# Tuning an antibody Fv against a PepSY domain-containing protein

The starting design is an antibody Fv that sits on a largely acidic surface of its target, a PepSY domain-containing protein from Bacillota.

Target: MNELYEAIEKKIKDAGYPRNISGADVYDDICDQIDGKDKGEYILLSKFEDDVVFEYHITIQEEDFNLGILKMKTPEGEFVADFDA

Starting design: VH: EVQLLESGGGLVQPGGSLRLSCAASGFTAEVIAYSWVRQAPGKGLEWVSSIDDNTGDTYYADSVKGRFTISRDNSKNTLYLQMNSLRAEDTAVYYCARELKYIRGGSKYTVVWGQGTTVTVSS VL: QAVLTQPASLSASPGASASLTCTLRSGILSPRSFVYWYQQKPGSPPQYLLRYSSDSRKQQGSGVPSRFSGSKDASANAGILLISGLQSEDEADYYCMIKDNGARVFGGGTKLTVL

A model of the two together, with the target as the first chain:
């Protein structure tokens, strides 16, 4: 779990996201957004903070999910992390 | 600390209308969802309606579709339930609830419930 | 239409444990799904206890004692609320809930008596 959270944080920081970010908070937000949804491909918008919107491009699988693209829309700009690389 | 207070309940005849309000106070937290849940006398909890905060999508139990409308006013931090064409089986205590996410300084997830407002539909 | 079934009542002695089941009647309770648990005492609104998806995806409500815990029994297609070290104040109604594509589905509730 810590390795997963660190990888999420690194991808977001490498994309140029200008604020402090917790990989655990991102993971938890995704889990909230997918709860109750069937398997499939989704584009999910999340109001991550008052002035930040995350756009998750997610494949929901039987027991897990795969995050492909994360677009982060902030007052400072838009940032894109590609987790499929 | 977040507190929710419902109002607008009362006695109404079948076919009548009521508007419930749920005012929130005492906080700053991100809302995941807003819900109305009711409980008929001596019965269990029954979900009525929800709004997902992110999308604004609304959802309704089959028993209330077409008669009830959920809405919110973010400037007043208030959730509403417009109830039309009321029936005897709508008689219940109506609770509002909010799913909250605290990103900083607290528990990551919780649900806060109001105290309830009583709706009685009777001749 | 998802349906959650809970036993109507359960009794246990002070200091013992109670295992409250919440069975999904149709479909499979997904390993990814949260099962939400609420406590309600007479004359009071429900209170959030906890939610459980897995040991790595769970959240306890603020002020909820650690003797309350969640789990799942995949073979029974059920969520479970475990209450250990039962105390008299644990006597209450307990509801489970799941989300189903925007809808919220409550179980019928279990009345726990501590005697």

All structures and binding effects here are computed predictions, not laboratory measurements. Numbering is sequential along each chain, not by an antibody scheme. Binder residues are marked heavy or light; the rest are the target's.

Heavy Lys101 and light Arg51 form salt bridges with the target's helical Asp29 and Asp32, respectively. Heavy Asn54 and heavy Ile103 lie against a target strand, while CDR-L1 and CDR-L3 meet target loops. Each variant is compared with the parent sequence, the best design so far.

## Heavy p.Asp53Asn

Q: Heavy Asp53, in CDR-H2, only grazes Lys47. Is binding preserved in the p.Asp53Asn variant?

A: Yes, predicted binding is essentially preserved. Asparagine makes no lasting contact, so this charge seems to matter little. The parent sequence stays.

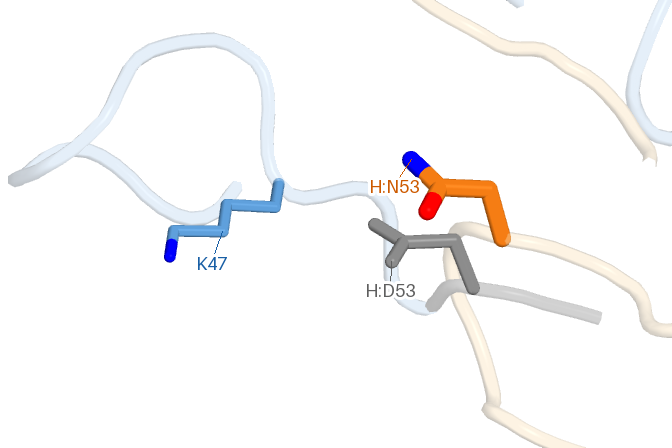
Heavy p.Asp53Asn near Lys47, with the old side chain gray, the new one orange and target residues blue. These views use one predicted model apiece and draw its polar contacts as dashes; the text goes by what most predictions agree on, which may be fewer bonds.

## Light p.Phe34Tyr

Q: Light Phe34, in CDR-L1, rests on Asp35 and hydrogen-bonds to it through its own backbone. Will the target be bound less tightly after p.Phe34Tyr?

A: No, about equally tightly, by prediction. Tyrosine keeps both contacts, and its hydroxyl apparently adds nothing. The change is dropped.

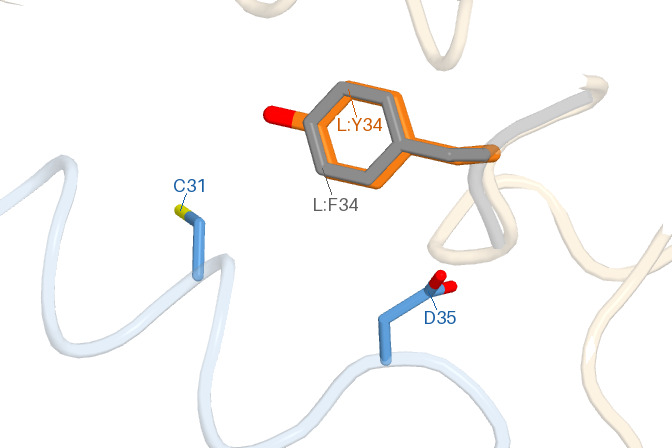
Light p.Phe34Tyr with target Cys31 and Asp35.

## Light p.Asn101Gln

Q: Light Asn101, in CDR-L3, shares a backbone-to-backbone hydrogen bond with Gly36. Would the Fv bind better or worse after p.Asn101Gln?

A: Neither; predicted binding is similar. Glutamine adds contact with Asp38 and keeps the bond, which probably depends little on the side chain. Asparagine stays.

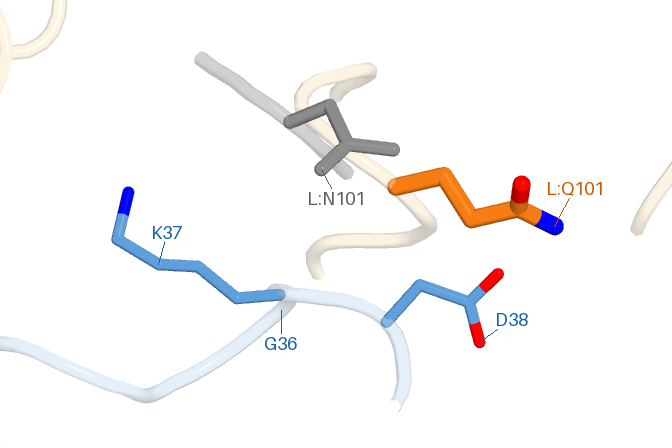
Light p.Asn101Gln with target Gly36, Lys37 and Asp38.

## Light p.Tyr36Val

Q: Light Tyr36, in CDR-L1, hydrogen-bonds to Asp35. Would the p.Tyr36Val variant outcompete the parent sequence?

A: Plausibly not; they are modelled as evenly matched. Valine loses the bond, though a new salt bridge from heavy Asp52 to Lys37 may compensate. The change is not kept.

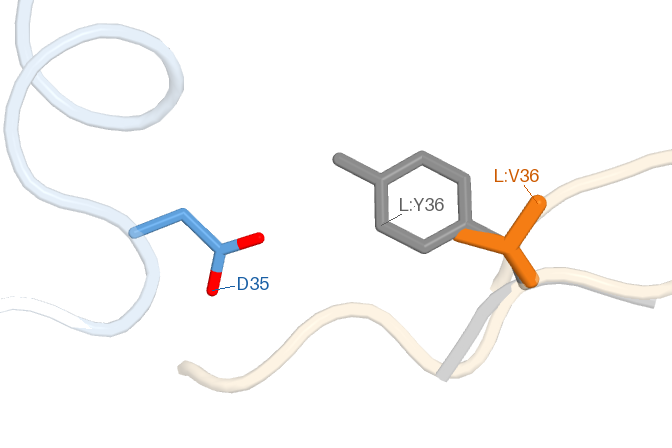
Light p.Tyr36Val with target Asp35.

## Light p.Arg32Gln

Q: Light Arg32, in CDR-L1, hydrogen-bonds to the backbones of Lys37, Gln61 and Glu62 and lies against Ile60, Glu63 and Asp64. Is binding preserved after p.Arg32Gln?

A: No, predicted binding is reduced. Glutamine only bonds to the Glu63 backbone and touches Asp64. It probably lacks the reach, donors and positive charge that let arginine span these loops. Arginine stays.

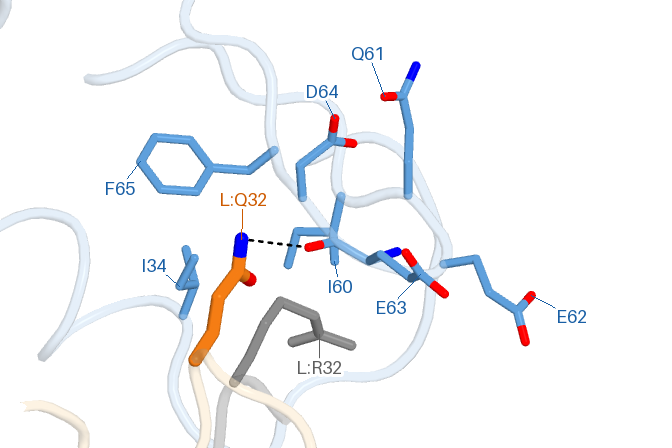
Light p.Arg32Gln with target Ile34 and Ile60 through Phe65.

## Heavy p.Lys108Arg

Q: Heavy Lys108, in CDR-H3, has no stable target contact. Will the target be bound less tightly after p.Lys108Arg?

A: No, the expected hold is about equally tight. Arginine also finds no partner, which may explain the tie. The parent sequence stands.

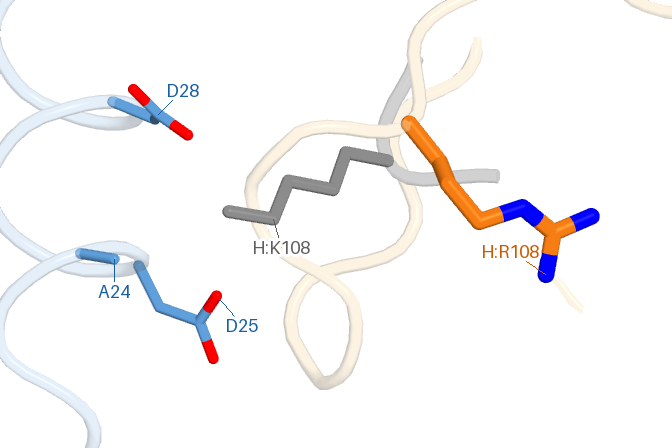
Heavy p.Lys108Arg with target Ala24, Asp25 and Asp28.

## Heavy p.Lys108Ser

Q: Would the Fv bind better or worse after p.Lys108Ser shortens that same unengaged lysine?

A: Neither, according to the prediction. Serine also stays clear of the target, suggesting the positive charge is dispensable. The change is set aside.

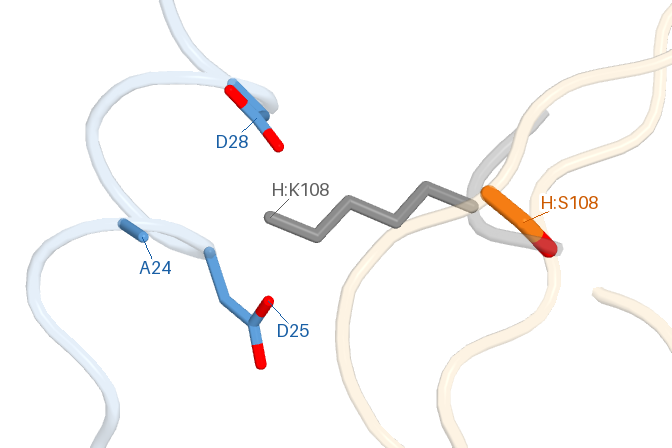
Heavy p.Lys108Ser with target Ala24, Asp25 and Asp28.

## Heavy p.Lys101Arg

Q: Heavy Lys101, in CDR-H3, forms a salt bridge with Asp29. Would the p.Lys101Arg variant outcompete the parent sequence?

A: Plausibly not; the predictions look evenly matched. Arginine bridges both Asp29 and Asp32, but light Arg51 already pairs with Asp32, perhaps leaving little to gain. Lysine stays.

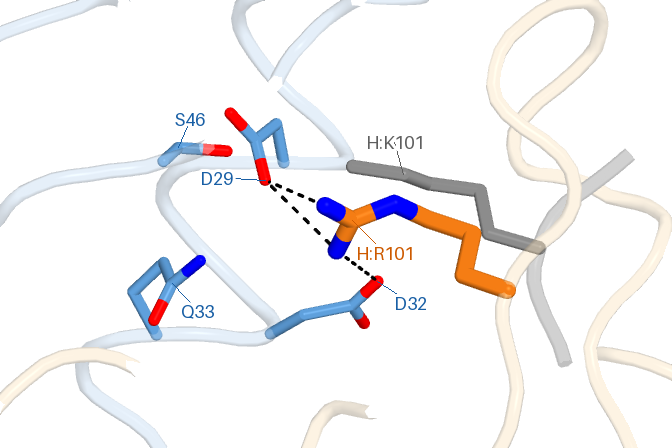
Heavy p.Lys101Arg with target Asp29, Asp32, Gln33 and Ser46.

## Heavy p.Lys108Met

Q: Heavy Lys108 lacks a steady partner on the target. Is binding preserved in the p.Lys108Met variant?

A: Yes, computed binding is essentially preserved. Methionine does not settle on the target either, so hydrophobicity seems to offer nothing here. The change is dropped.

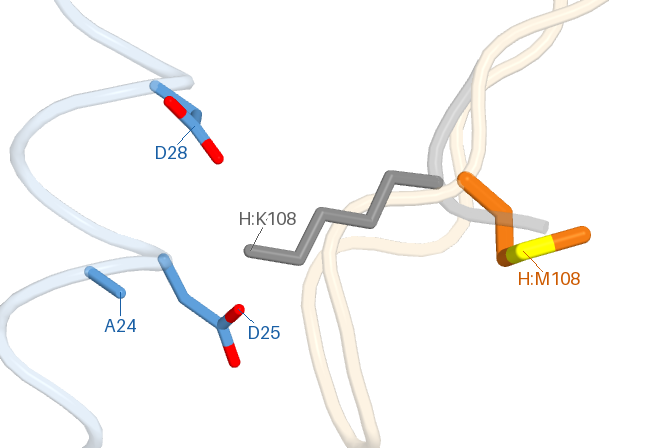
Heavy p.Lys108Met with target Ala24, Asp25 and Asp28.

## Light p.Pro31Tyr

Q: Light Pro31, in CDR-L1, leans on Glu63. Will the target be bound less tightly after p.Pro31Tyr?

A: No, about as tightly, as modelled. Tyrosine makes no persistent contact, suggesting that the touch on Glu63 is minor. Proline stays.

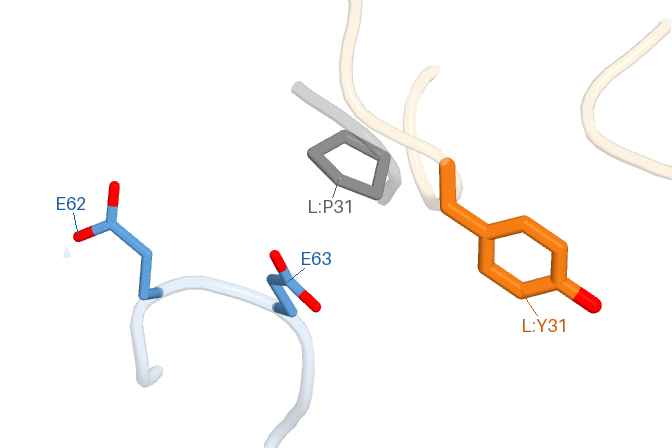
Light p.Pro31Tyr with target Glu62 and Glu63.

## Light p.Tyr36Thr

Q: Light Tyr36 offers Asp35 a hydrogen bond. Would the Fv bind better or worse after p.Tyr36Thr?

A: Neither; binding is predicted to be similar. Threonine loses the contact, probably being too short. Together with valine, it suggests the bond is expendable. The parent sequence stands.

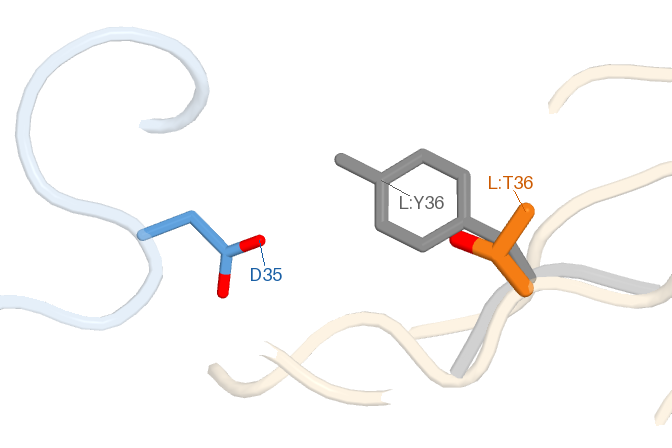
Light p.Tyr36Thr with target Asp35.

## Heavy p.Glu30Ile

Q: Heavy Glu30, in CDR-H1, sits near Asp50, which is also negative. Would the p.Glu30Ile variant outcompete the parent sequence?

A: Yes, by prediction it plausibly would. Isoleucine nestles against Lys47 and Glu49, and heavy Lys101 gains hydrogen bonds to Ser46 and the Lys47 backbone. Relieved repulsion and added packing probably both help. The change is carried forward.

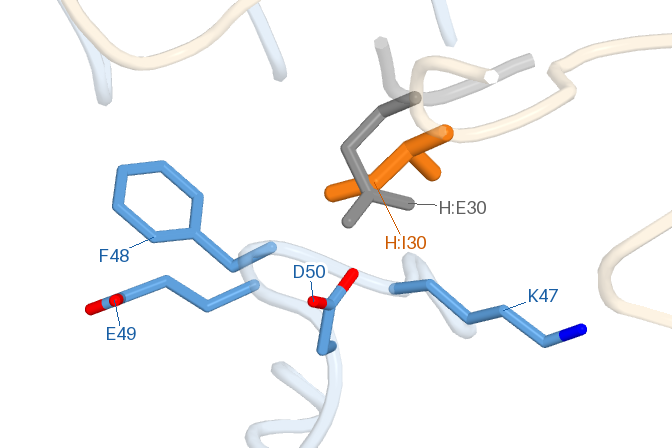
Heavy p.Glu30Ile with target Lys47 through Asp50.

## Heavy p.Asn54Val

Q: Heavy Asn54, in CDR-H2, now hydrogen-bonds to Gln33 and the backbones of Leu45 and Lys47, and touches Leu45 and Ser46. Is binding preserved after p.Asn54Val?

A: Preserved and improved, the prediction says. Valine gives up those bonds and fits against Leu45, Ser46, Lys47 and Val53, while heavy Thr55 gains contact with Leu45. This strand surface seems to prefer nonpolar packing to polar bonds that compete with water. The change joins the parent sequence.

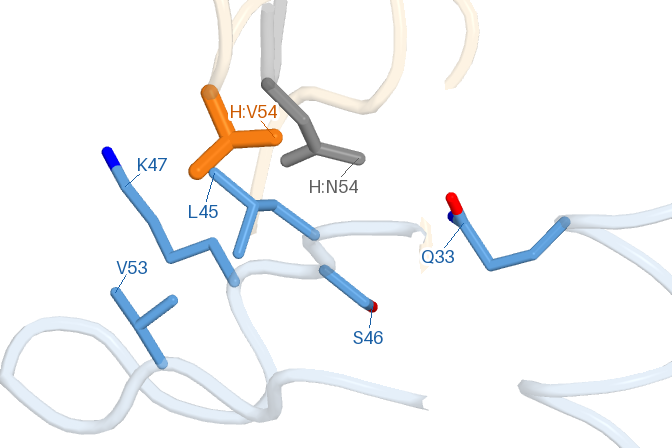
Heavy p.Asn54Val with target Gln33, Leu45, Ser46, Lys47 and Val53.

## Heavy p.Ser107Tyr

Q: Heavy Ser107, in CDR-H3, makes no lasting target contact. Will the target be bound less tightly after p.Ser107Tyr?

A: No, more tightly, as predicted. Tyrosine lies along Asp25, Asp28 and Asp29, and its backbone hydrogen-bonds to Asp25, which heavy Ile103 now also touches. The ring probably covers helix surface that serine cannot reach. The change is kept.

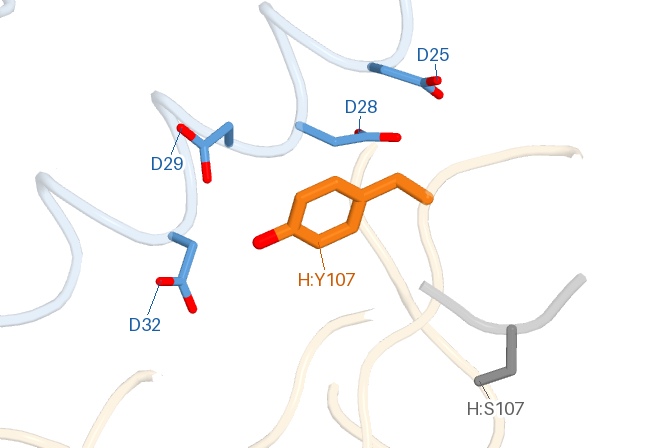
Heavy p.Ser107Tyr with target Asp25, Asp28, Asp29 and Asp32, the old binder overlaid on the new pose.

## Light p.Arg57Tyr

Q: Light Arg57, in CDR-L2, rests against Tyr27 and Cys31. Would the Fv bind better or worse after p.Arg57Tyr?

A: Neither; expected binding is similar. Tyrosine keeps both contacts, touches Met1 and hydrogen-bonds to Tyr5. The contacts do not explain the lack of gain. Arginine stays.

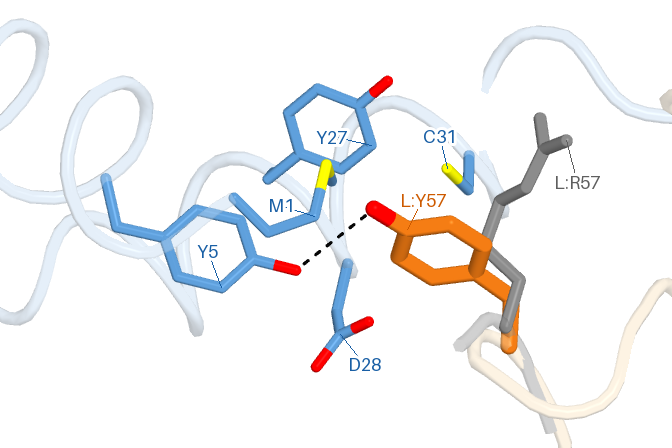
Light p.Arg57Tyr with target Met1, Tyr5, Tyr27 and Cys31.

## Heavy p.Glu30Ile + p.Asn54Val + p.Ser107Tyr

The best design carries these three heavy-chain changes. It is predicted to bind far better than the start, with a confidently modelled interface.

Final design: VH: EVQLLESGGGLVQPGGSLRLSCAASGFTAIVIAYSWVRQAPGKGLEWVSSIDDVTGDTYYADSVKGRFTISRDNSKNTLYLQMNSLRAEDTAVYYCARELKYIRGGYKYTVVWGQGTTVTVSS VL: QAVLTQPASLSASPGASASLTCTLRSGILSPRSFVYWYQQKPGSPPQYLLRYSSDSRKQQGSGVPSRFSGSKDASANAGILLISGLQSEDEADYYCMIKDNGARVFGGGTKLTVL

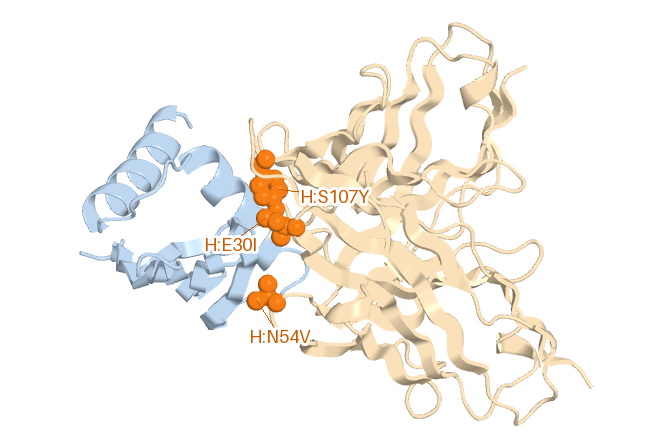
The final complex, target pale blue and binder pale orange, with side chains that differ from the start as orange spheres.

## What this target wants

Although the site is acidic, the predictions favor branched, nonpolar side chains against its Leu45 to Glu49 strand: isoleucine at heavy 30 and valine at heavy 54. Along the helix, they favor tyrosine at heavy 107, while lysine and arginine serve about equally at heavy 101. At the target's loops, they favor arginine at light 32 for its backbone hydrogen bonds. Light Arg51 and heavy Ile103 also sit in the interface, but no variant tests them.

Heavy 53 and 108 and light 31, 34, 36, 57 and 101 tolerate the changes tried without predicted gain, so added contacts alone are a poor guide. The predictions argue against an acidic residue at heavy 30 near Asp50, asparagine at heavy 54, and trading light Arg32 for the shorter, neutral glutamine.